Side-chain swaps in a minibinder against a nucleotidyltransferase domain

The starting design was a helical minibinder of 90 residues, set against a helix and a neighbouring acidic loop of its target, a polymerase beta nucleotidyltransferase domain-containing protein. Every structure and outcome here was computed, and none was measured.

Target sequence: MKKEVLERELAKIIRIGKDFGVEKVLLFGSCLEEVESAQDIDIAVKGVKPERFFEMYGKILGVVDSEVDLIPLEDAREHFAKRILEKGRLIYGK

Starting design: SSELIRLGREFLDLTEEFMRENGIKHKYLRRRIEEARENLGDEEKAMFLLSQLVDVVNGAYGERSPKLKRAIDALQAELDRLAAERAAAQ

A model of the two together, with the target as the first chain:
Amino acid sequence: MKKEVLERELAKIIRIGKDFGVEKVLLFGSCLEEVESAQDIDIAVKGVKPERFFEMYGKILGVVDSEVDLIPLEDAREHFAKRILEKGRLIYGK
Amino acid sequence: SSELIRLGREFLDLTEEFMRENGIKHKYLRRRIEEARENLGDEEKAMFLLSQLVDVVNGAYGERSPKLKRAIDALQAELDRLAAERAAAQ
Repeated sequence: MKKEVLERELAKIIRIGKDFGVEKVLLFGSCLEEVESAQDIDIAVKGVKPERFFEMYGKILGVVDSEVDLIPLEDAREHFAKRILEKGRLIYGK
Repeated sequence: SSELIRLGREFLDLTEEFMRENGIKHKYLRRRIEEARENLGDEEKAMFLLSQLVDVVNGAYGERSPKLKRAIDALQAELDRLAAERAAAQ
């Protein structure tokens, strides 16, 4: 995946996440290490209401051209969520 | 509910058709569709899985296909009816 493609896709994801009140958006997985060879985009979000998560995911899927895996940190196992928060790249939020 | 199975199957079929016609591959979505189809006979599980899929598919594609949107709306109405029916039975 080219860096310019990744950046455009991330901008779309962040824009939609903001519409749903997301507190944090983190990039993790292969896009952090080897963007050129990455086959998908792994995103974690925090702060989206559980009842609205799938609606948000649908809107994201409707605008991206890449394969996107989206995970709510609230639903991740504790050790995995901590690893994402520690080693992921915060691309939106505080 | 035989109506949930019928509307659920129609929704799943139209979603797969839309994805095929548009070259859409999203592995997560395909896996969720397969899971829902396999569980249409289990009403409680089907209600849960189809509710999530309706939200995803409506958000992703509902404005791009009037036929799919009609199937989404019909299924949502049946899901709402069943949820209300179960709440009243408590």

The binder's third helix lay along the target helix. Binder Q52, D55 and V56 gathered around target F54, with V56 also reaching G58. Binder A60 rested on target G58 and L61 and shared a backbone-to-backbone hydrogen bond with G58. In a binder loop, H26 leaned on target L61, while in the second helix K27 made a backbone hydrogen bond to target E67 and Y28 lay against target Y57. Each mutant was made from, and compared with, the best design so far, called the template.

H26E made for an essentially unchanged binder in the prediction. The glutamate kept the histidine's contact with target L61, added packing against V68, and formed hydrogen bonds with E67 and the V68 backbone. It also brought a negative charge close to target E67 and D69, so repulsion may have cancelled the gains. The swap was not kept.

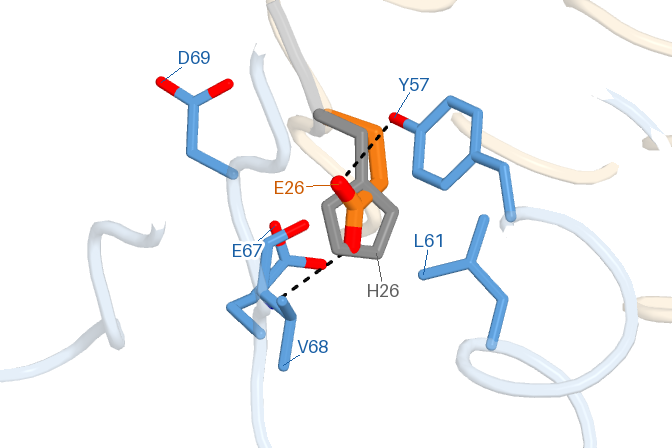
H26E near target L61, E67, V68 and D69, with the old binder laid onto the new pose, the old side chain gray, the new one orange and target residues blue. Dashes in these pictures mark polar contacts in a single prediction; the discussion ignores those that don't recur across predictions.

After A60H, the modelled interface was far less stable. Alanine had sat close against target G58 and L61, where the two backbones met, and an imidazole ring probably needed more room than that allowed. The mutant could not be placed reliably on the target and was dropped.

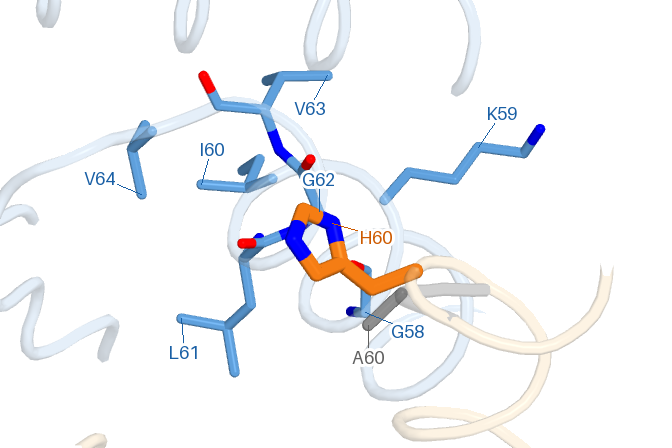
A60H laid onto the earlier design's pose, near target G58, L61 and G62.

A60L was flagged as probably binding far more loosely than the template, and it too lacked a dependable pose. Leucine is nonpolar and comfortable in a helix, like the alanine it replaced, which suggests that the trouble beside target G58 and L61 was size. Alanine stayed.

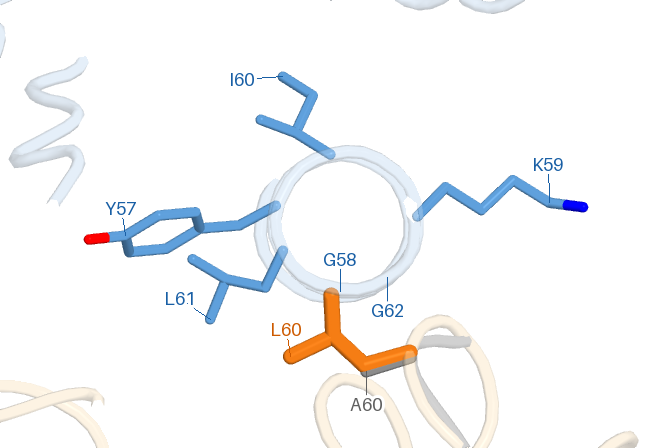
A60L overlaid on the earlier design's pose, with target Y57 through G62.

The double swap D55P/E63L made for a better predicted binder. Both positions lay in the binder's third helix. Proline touched target F54 as aspartate had, while neither glutamate nor leucine at 63 held a lasting contact with the target. A nonpolar ring may suit phenylalanine better than a carboxylate does, and shedding negative charge may help against an acidic surface, but neither swap was tested alone to settle the credit. This mutant became the template, and in its model binder K27 and Y28 both reached target D40.

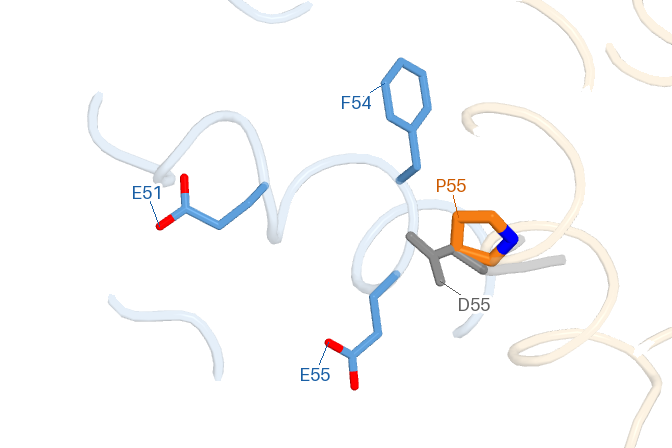
D55P with target E51, F54 and E55.

With K27I, the interface was expected to be much less stable. Lysine had formed a salt bridge with target D40 and a backbone hydrogen bond to E67, whereas isoleucine made only a backbone hydrogen bond to D69. The whole binder moved: H26 rearranged its hydrogen bonds and Y28 found target F53, but P55 came away from target F54 and V56 from G58. That disturbance, perhaps caused by the branched nonpolar side chain, may have mattered more than the missing charge. The swap was discarded.

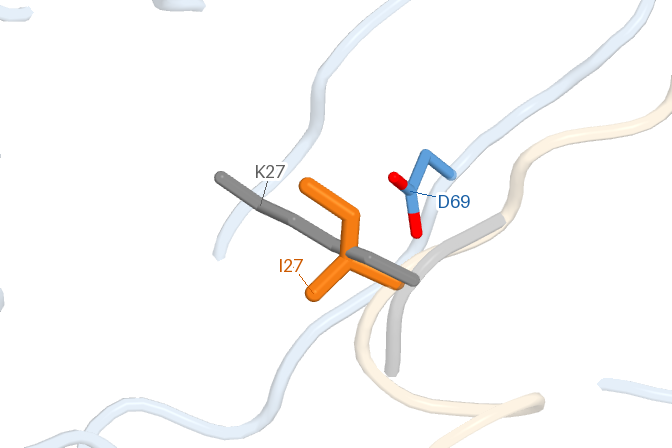
K27I and target D69, with the old binder laid onto the new pose.

K27H/G59D was predicted to bind far more loosely than the template and was set aside. No trustworthy pose emerged, so the new contacts are unknown. The pair removed the lysine that bridged to target D40 and put a carboxylate where binder G59 had only grazed target G58 and K59. Either swap could have been responsible, judging from this mutant alone.

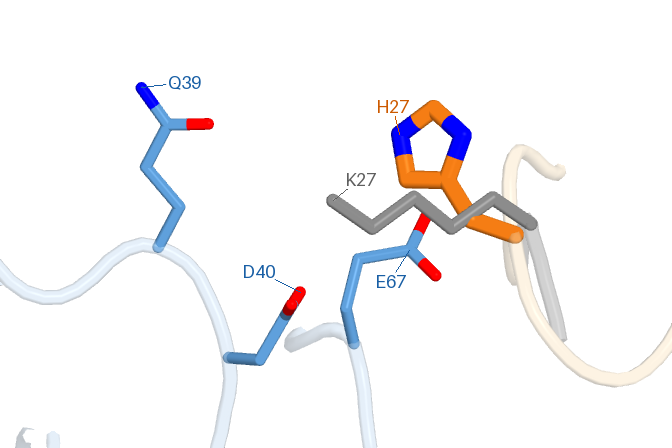
K27H laid onto the earlier design's pose, near target Q39, D40 and E67.

Against the target, Y28K made for a far better binder in the model. Tyrosine had hydrogen-bonded to target D40 and rested against D69. Lysine kept that packing, formed salt bridges with D40 and D69, and added a backbone hydrogen bond to E67. Binder K27 gave up its own bridge to D40, while H26 settled against target V64 and D65 and bonded to the V64 backbone. A flexible, positively charged side chain appears to fit this cluster of carboxylates much better than a neutral ring. Y28K joined the template.

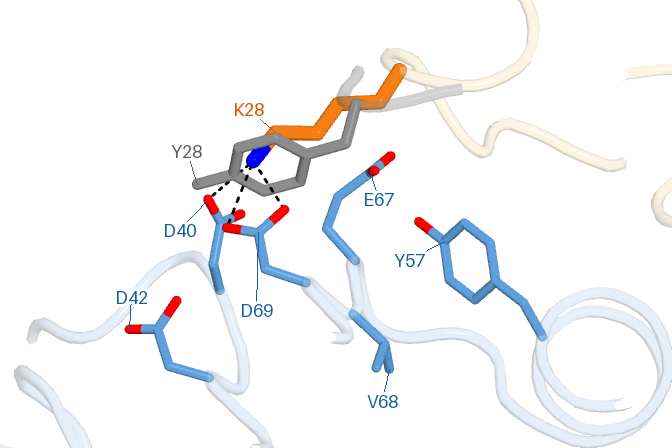
Y28K among target D40, D42, Y57, E67, V68 and D69.

After K27H alone, the computed interface was about as stable as before, and lysine was retained. Histidine preserved the backbone hydrogen bond to target E67 and also lay against that residue. Lysine at 27 thus seemed dispensable once K28 was present. This casts suspicion on G59D in the earlier pair, although the template had changed in between.

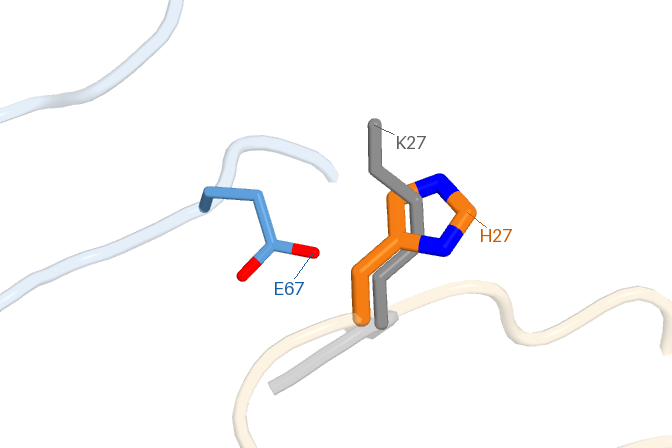
K27H beside target E67.

Q52F was probably indistinguishable from the template in predicted binding and was not adopted. Glutamine had already rested on target F54, and phenylalanine did the same without reaching anything new. Pairing aromatic rings can be favorable, but here it apparently added little.

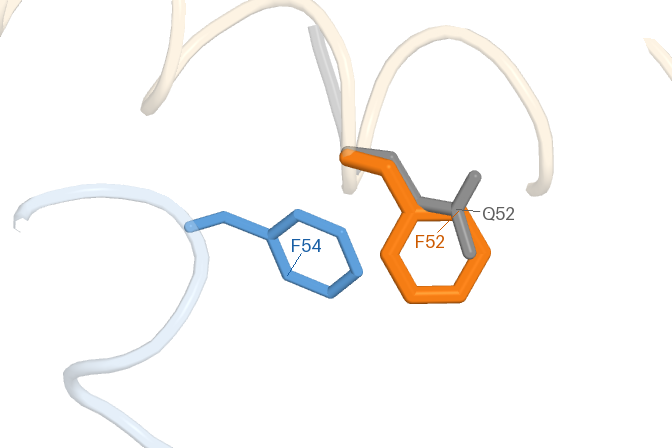
Q52F beside target F54.

K27R left the binder much the same in the prediction. Arginine kept the backbone hydrogen bond to target E67, lay along that residue and restored a salt bridge with D40. Since binder K28 already engaged D40, another positive partner may have been redundant. The template did not change.

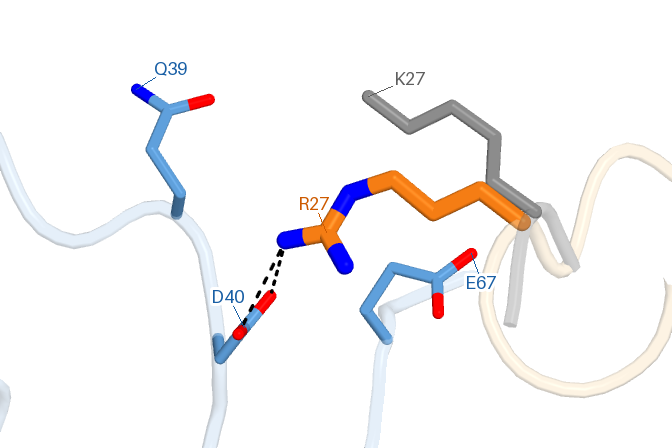
K27R with target Q39, D40 and E67.

The modelled interface after K27R/G59Y was plausibly less stable. Arginine kept its backbone bond and formed salt bridges with target D40 and E67. Tyrosine pressed against target E55, G58 and K59, which glycine had merely brushed, and binder H26 lost its contact with target D65. Because K27R alone had been neutral on this template, G59Y was the likelier cause, perhaps because its bulk kept the helices from seating well. Despite its added contacts, the pair was dropped.

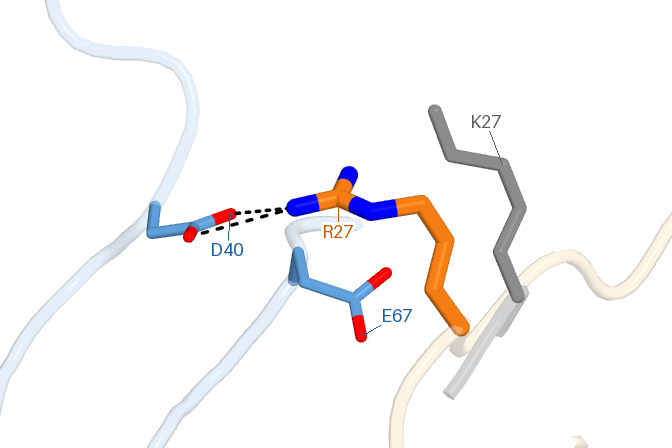
K27R in the double mutant, with target D40 and E67.

V56A was expected to bind about as tightly as the template and was not kept. Valine had sat firmly against target F54 and G58, while alanine only skimmed F54, Y57 and G58. Binder L29 came into contact with target L61, which may have offset the lost packing.

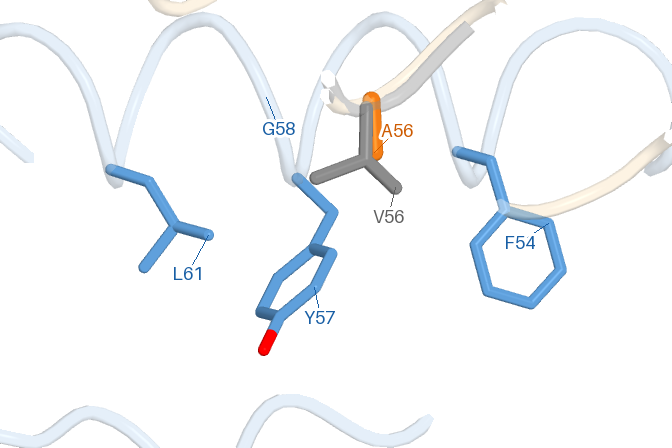
V56A with target F54, Y57, G58 and L61.

A60L, tried now on the template carrying K28, again made for a far worse predicted binder. Alanine's close fit against target G58 and L61 gave way to a complex with no reliable arrangement. The gains elsewhere seemingly could not make up for bulk at this spot, and the swap was rejected.

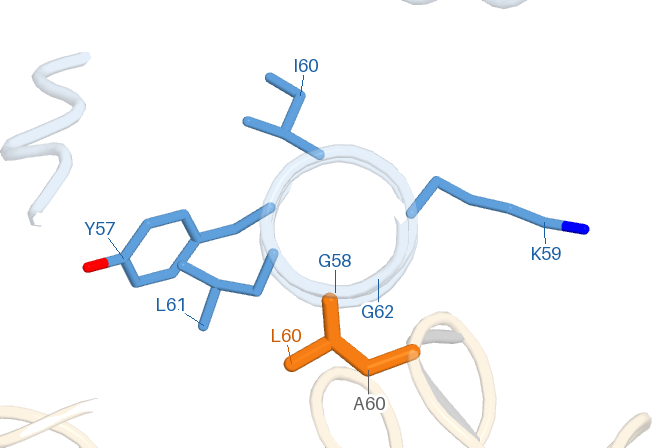
A60L superposed on the earlier design's pose, with target Y57 through G62.

After H26Q, the interface was computed to be roughly as stable as before. Histidine had hydrogen-bonded to the backbone of target L61 and V64 and nestled against L61, V64 and D65. Glutamine traded all of this for a hydrogen bond to the backbone of target S66. The contacts do not explain why that cost so little. Histidine remained in the template.

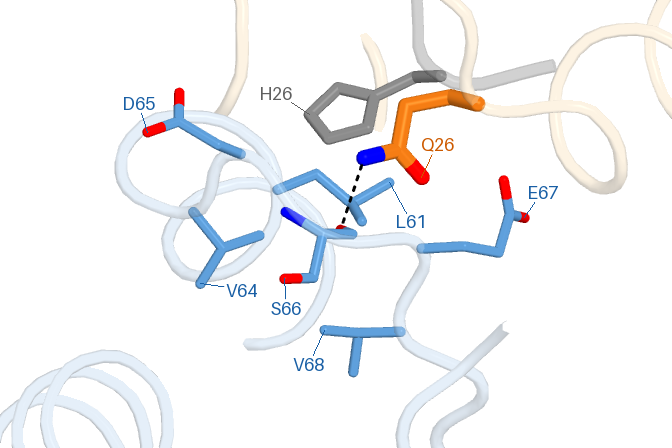
H26Q near target L61, V64, D65 and S66.

V56I was flagged by the prediction as probably tighter than the template. Isoleucine maintained valine's contacts with target F54 and G58 and extended to Y57, and binder L29 met target L61. The L29 contact had also appeared with the neutral V56A, so the benefit more likely came from the extra carbon filling space beside the aromatic rings. V56I was carried forward.

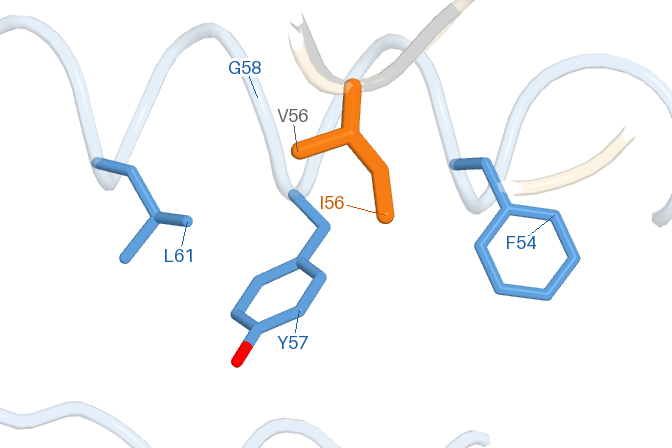
V56I with target F54, Y57, G58 and L61.

R64S made no real difference to predicted binding and was left out. This arginine in the binder's third helix had been only in glancing contact with target G62, and serine made no persistent contact, as would fit a position at the edge of the interface.

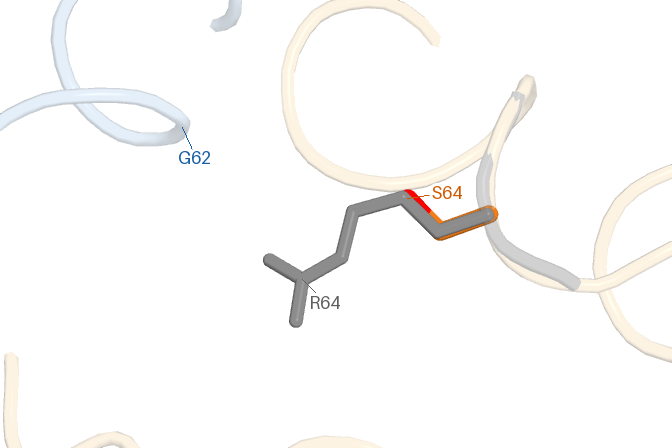
R64S near target G62.

The best design overall carried Y28K/D55P/V56I/E63L. It was predicted to be a far better binder than the start, and its interface was modelled with confidence.

Final design: SSELIRLGREFLDLTEEFMRENGIKHKKLRRRIEEARENLGDEEKAMFLLSQLVPIVNGAYGLRSPKLKRAIDALQAELDRLAAERAAAQ

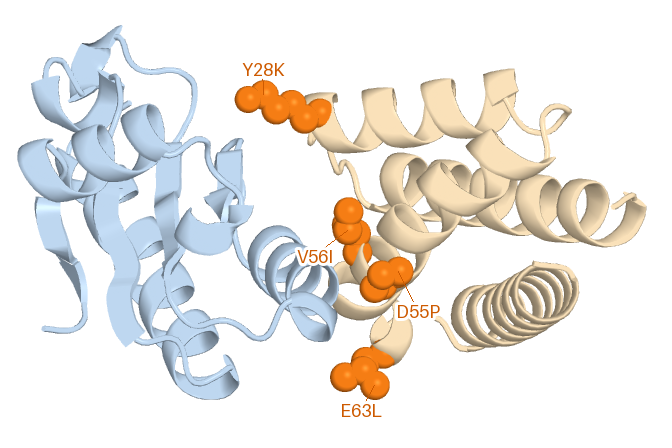
The whole final complex, with the target pale blue, the binder pale orange and the side chains that differ from the start as orange spheres.

For this target, the predictions favor a binder that brings positive charge to the acidic patch and well-fitted nonpolar side chains to the helix. The clearest preference was for lysine at binder position 28, pairing with target D40 and D69 while the backbone at 27 and 28 bonds to target E67. With that lysine present, position 27 accepted lysine, histidine or arginine. Histidine at binder 26 covered target L61, V64 and D65, though other polar residues did about as well.

Along the target helix, the predictions favor isoleucine at binder 56 against target F54, Y57 and G58, and a small alanine at 60 where the backbones meet. Binder L29 adds contact with target L61, and either glutamine or phenylalanine at 52 can flank target F54. Proline at 55 and leucine at 63 are supported only as a pair. The swaps to avoid are bulky residues at 60, isoleucine at 27 and, less certainly, large or acidic replacements for the binder's G59.